# A nanobody against the helical face of an HPt domain

The binder covers a mostly helical surface on the histidine-containing phosphotransfer (HPt) domain-containing protein from Rhizorhapis, where exposed hydrophobic side chains lie among charged and polar ones. It is a 122-residue nanobody, numbered sequentially rather than by an antibody scheme. All structures and effects here come from computation, not experiment.

Target: MIKLDWERALENVDGSEDLLLELAKVFIESSPDMMQQAREAINSGDAGALHRAAHNIKGSARIFAVGDAVDEAMRLEVMGAEGDLRDAEECFAALDKTVAQLTAVLKELIGQAGAGEKKKL

Starting binder: QVQLVESGGGVVQAGGSLRLSCAASGSLSSINLRAWYRQAPGNVRRLVAAINQSGSYINYEDSVRGRFTISRDNAENTVSLQMNSLKPEDTAIYYCNVLNVDVDDDKITVSWGQGTQVTVSS

Each variant is built on the best design so far and compared with it.

## CDR2 against the Glu22 helix

Y57F, compared with the starting design, is predicted to reduce affinity for the target. The binder's Tyr57 lies along the target's Glu22, Lys25, Val26 and Glu29 and hydrogen-bonds to Glu22. Phenylalanine keeps the ring but lacks the hydroxyl, and the complex can no longer be placed reliably, which suggests that the hydrogen bond matters.

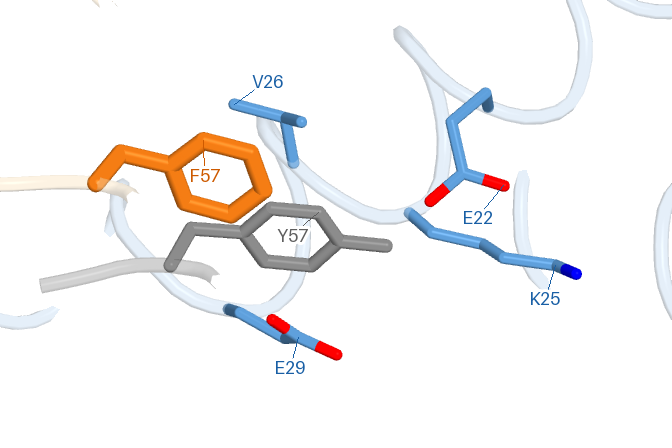
Y57F beside target Glu22, Lys25, Val26 and Glu29, with the old side chain gray, the new one orange and target residues blue. The close-ups each come from a single predicted structure, whose polar contacts are dashed; the text follows the consensus of the predictions, so the two can differ.

Within the binder, the Y57V swap sharply decreases predicted affinity. Again no dependable pose emerges. Valine gives up the ring as well as the hydroxyl, so the larger loss probably reflects missing packing along the helix. Tyr57 stays.

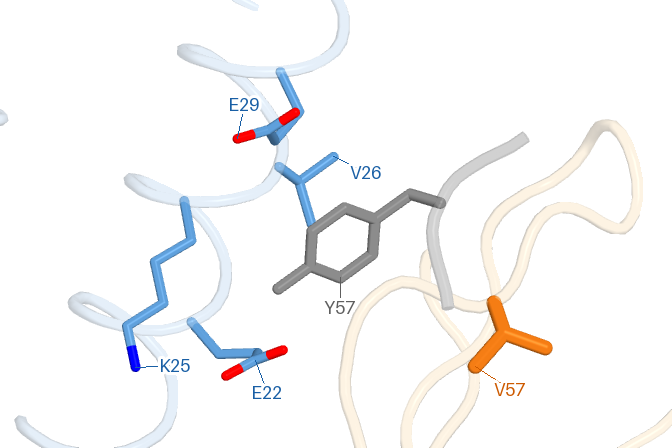
Y57V laid onto the earlier design's pose, beside target Glu22, Lys25, Val26 and Glu29.

## Around Leu19 and His55

V110I is probably indistinguishable from the best design so far in predicted binding. The binder's Val110, in CDR3, rests on the target's Val13 and Leu19, and isoleucine touches the same residues. The extra carbon seems to fit without adding anything, so valine stays.

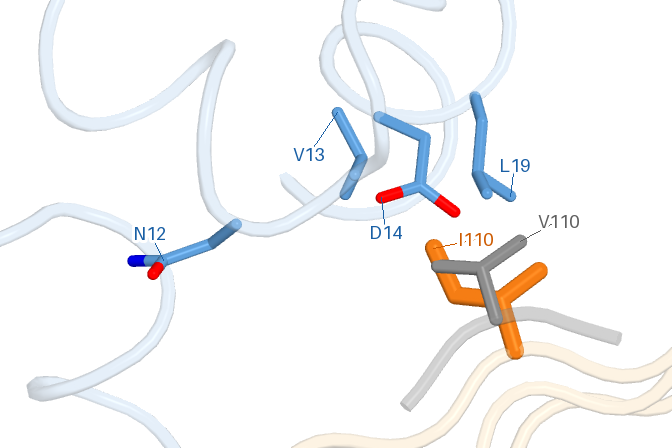
V110I beside target Asn12, Val13, Asp14 and Leu19.

N97V is predicted to enhance affinity and is carried forward. Asn97 in the binder's CDR3 only grazes the target's Leu19, while valine makes no lasting contact, and the binder's Leu33 loses its packing on target Val26. The contacts do not explain the gain.

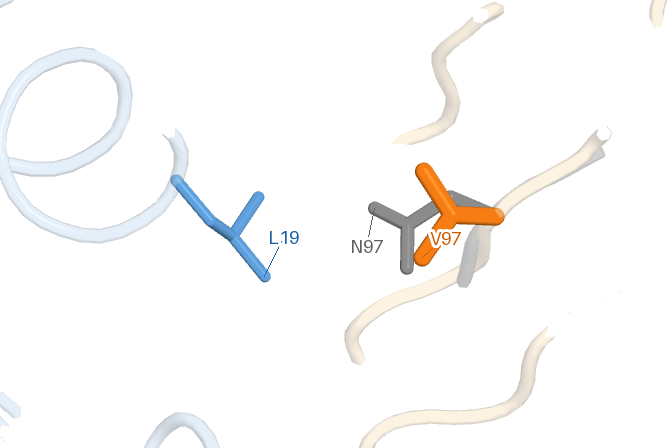
N97V near target Leu19.

The N52E/V110R pair greatly decreases modelled affinity and is dropped. Beforehand, the binder's Asn52 in CDR2 brushes target Val26, and Val110 sits on Val13 and Leu19; afterwards there is no trustworthy pose. Both swaps bring charge to hydrophobic surface, where shedding water is costly, and either could be responsible.

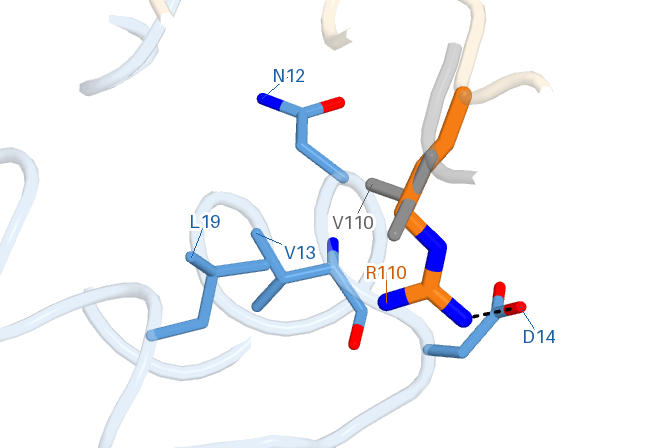
V110R beside target Asn12, Val13, Asp14 and Leu19.

With Q53E, predicted binding is about the same. Neither glutamine nor glutamate at this CDR2 position holds a contact with the target, so the new charge has no evident partner. The swap is not kept.

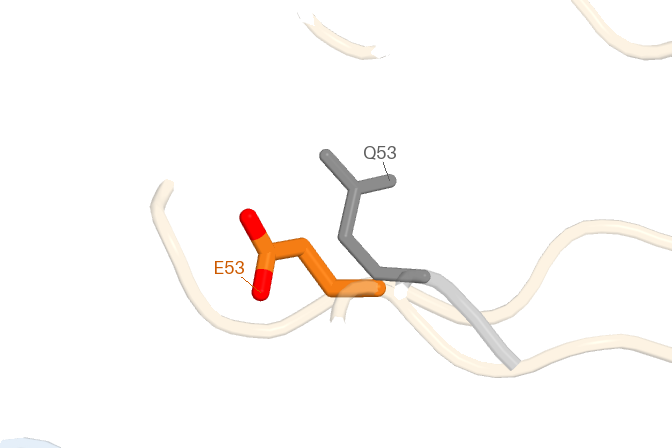
Q53E, with no target residue close enough to draw.

R34S/V97N/V103D is predicted to enhance affinity and becomes the best design so far. The binder's Val103, in CDR3, packs on the target's His55; aspartate keeps that packing and adds a hydrogen bond, as suits a carboxylate beside an imidazole. Position 34 in CDR1 stays out of contact, and the restored Asn97 grazes Leu19 again, undoing the earlier swap. The new bond is a plausible source of the gain, but the three swaps are not separated.

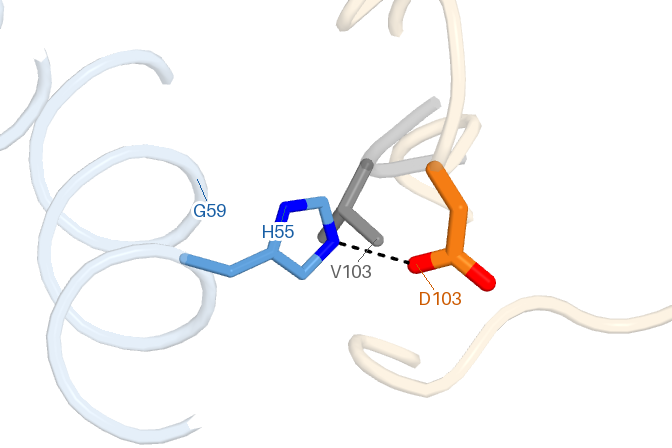
V103D beside target His55 and Gly59.

## The Glu22 contacts and neighboring loops

The G55R swap leaves predicted affinity essentially unaltered. Position 55 in the binder's CDR2 has no persistent target contact as glycine or arginine, so the long side chain presumably sits in solvent. Glycine stays.

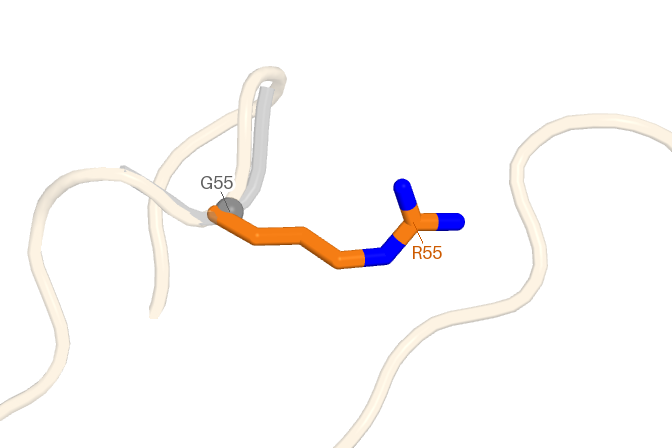
G55R, with no target residue within drawing range.

Y57L/L99P is expected to bind far more loosely than the best design so far. Leucine cannot supply Tyr57's ring or its hydrogen bond to target Glu22. In CDR3, proline replaces a leucine that packs on the target's Leu19, Leu23 and Ile63, and it also constrains the backbone. No reliable pose results. The loss fits the earlier swaps at position 57, though the proline's share is unknown.

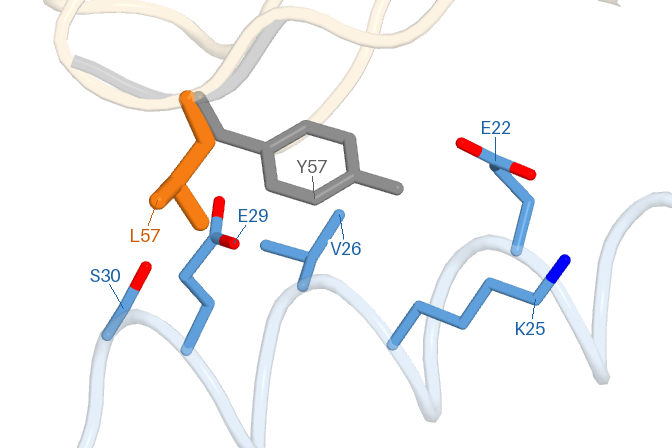
Y57L laid onto the earlier design's pose, beside target Glu22, Lys25, Val26, Glu29 and Ser30.

S29G is predicted to enhance affinity and is kept. Neither serine nor glycine at this CDR1 position holds on to the target. Glycine may let the loop settle more comfortably, but the contacts offer no explanation.

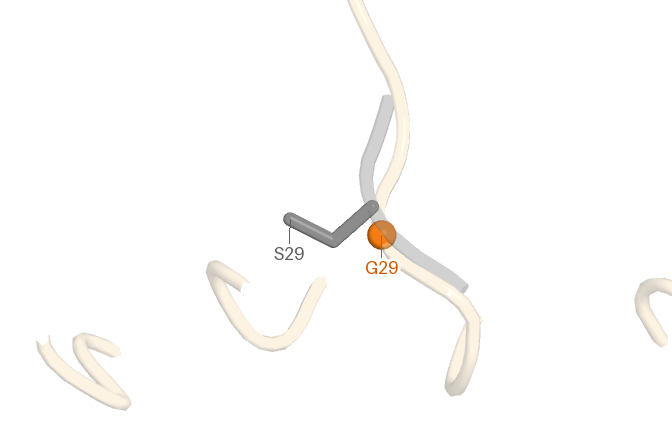
S29G, with no target residue near enough to show.

The N59R swap markedly decreases computed affinity. Asn59 in the binder's CDR2 packs on the target's Glu22 and hydrogen-bonds to it. Arginine forms a salt bridge with Glu22, but it also presses against the positively charged target Lys25, and the binder's Leu33 and Tyr57 lose their packing on Glu22. Repulsion and disturbed packing appear to outweigh the salt bridge, so asparagine stays.

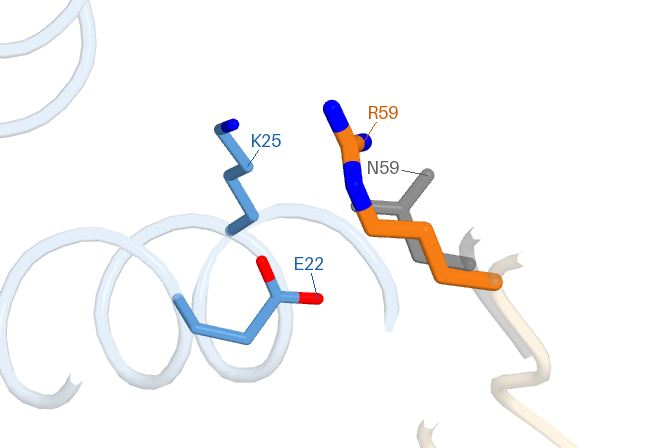
N59R beside target Glu22 and Lys25.

## The hydrophobic patch and its polar rim

N52Y/V110L is predicted to be much looser than the best design so far. The binder's Asn52 only skims target Val26 and Ser30, whereas tyrosine packs on Glu22, Leu23 and Val26. Leu110 keeps Val13 and Leu19 and also reaches Asp14.

The binder shifts, however. Its Asn32 now meets target Ile63, its Val101 meets Arg62, and its Asp103 forms a salt bridge with Lys58. Meanwhile its Ile31 leaves Asn56 and Gly59, and its Leu33 leaves Glu22. The added bulk may push the binder out of a better fit, though neither swap can be singled out.

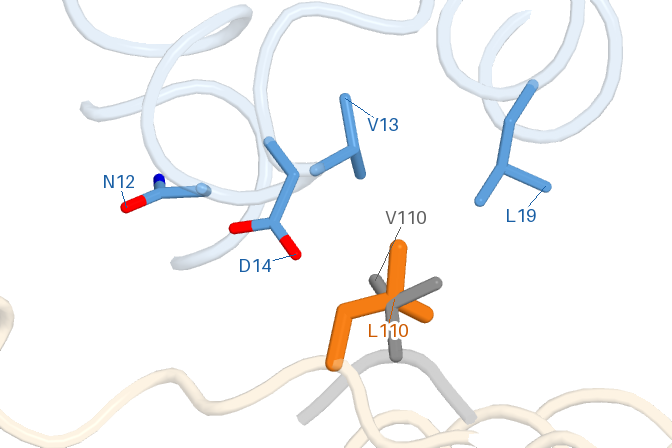
V110L beside target Asn12, Val13, Asp14 and Leu19.

Q53E/L99I is predicted to enhance affinity and is carried forward. Glu53 still has no stable contact. The binder's Leu99 by now touches target Val13, Leu19, Leu23 and Ile63, while isoleucine keeps only the leucines. Around it, framework Tyr37 and Trp112 settle on Leu19 and the binder's Val101 gains packing on Gly59, although Tyr57 and Asn59 lose theirs on Glu22.

Q53E alone made little difference on an earlier design, which points to L99I as the likelier cause. A side chain branched close to the backbone may let its neighbors close in on the patch.

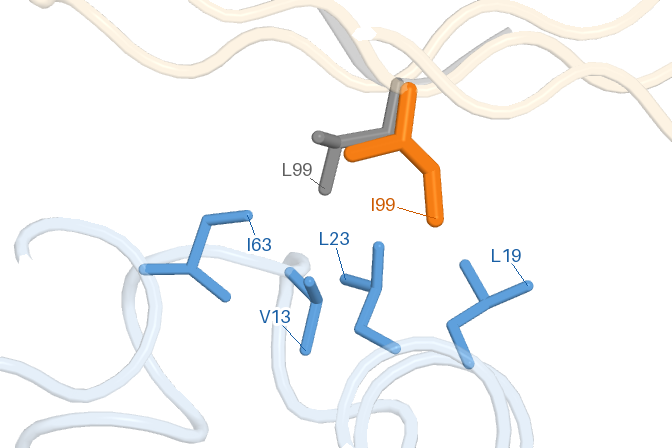
L99I beside target Val13, Leu19, Leu23 and Ile63.

The S30G/D103V/K107E combination strongly decreases predicted affinity and is dropped. The binder's Ser30, in CDR1, hydrogen-bonds to target Asn56, and glycine loses that contact. Val103 still packs on His55 but cannot hydrogen-bond as aspartate does. Position 107 in CDR3 is out of contact with either charge. The lost bonds are the natural suspects, though the individual effects are unresolved.

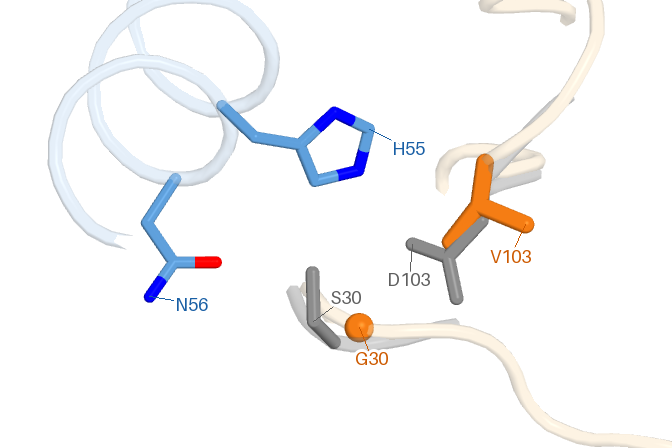
D103V and S30G beside target His55 and Asn56.

I99V is probably indistinguishable from the best design so far in modelled affinity. Valine, branched like isoleucine, still packs on target Leu19 and Leu23. The binder's Trp112 loses Leu19 while Tyr57 and Asn59 regain packing on Glu22, apparently an even trade. Isoleucine stays.

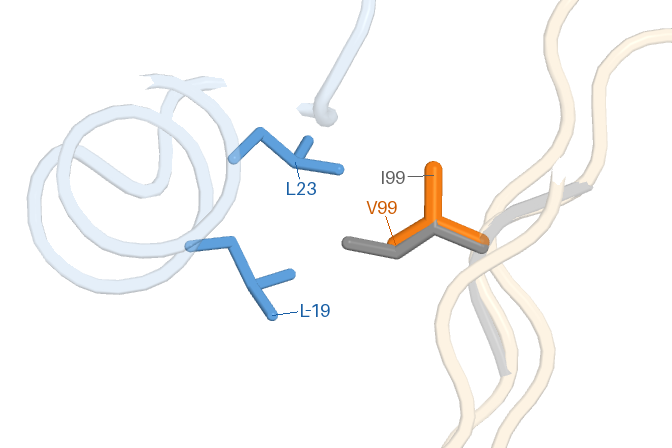
I99V beside target Leu19 and Leu23.

## The assembled interface

The best design overall carries S29G/R34S/Q53E/L99I/V103D. It is predicted to bind far better than the starting design, with a confidently modelled interface.

Final binder: QVQLVESGGGVVQAGGSLRLSCAASGSLGSINLSAWYRQAPGNVRRLVAAINESGSYINYEDSVRGRFTISRDNAENTVSLQMNSLKPEDTAIYYCNVINVDDDDDKITVSWGQGTQVTVSS

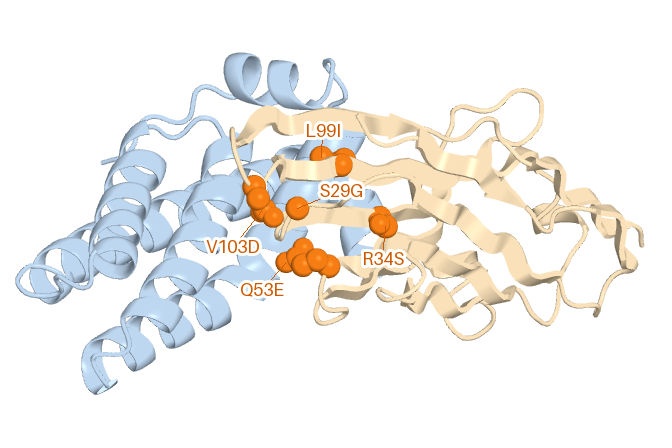
The final complex, with the target pale blue, the binder pale orange and side chains that differ from the start as orange spheres.

## What the target wants

The predictions favor compact hydrophobic side chains over the target's Val13, Leu19 and Leu23: isoleucine or valine at binder positions 99 and 110, with framework Tyr37 and Trp112 against Leu19. The binder's Leu33 covers Leu23 and Val26, while its Val101 and Ile108 cover Ile63.

Around that patch, the models favor specific polar partners. Target Glu22 takes hydrogen bonds from Tyr57 and Asn59, and every variant replacing either is predicted to be weaker. The best design also pairs binder Ser30 with Asn56 and Asp103 with His55. Its Asp106 forms salt bridges with Lys58 and Arg62, though that position is never varied.

The predictions disfavor arginine at binder position 59, close to target Lys25. On the less direct evidence of combined swaps, they also argue against charge or added bulk at 52 and 110 together, proline at 99, and removing the hydrogen-bonding side chains at 30 and 103. Positions 53 and 55 appear tolerant, but changing either alone brings no predicted gain.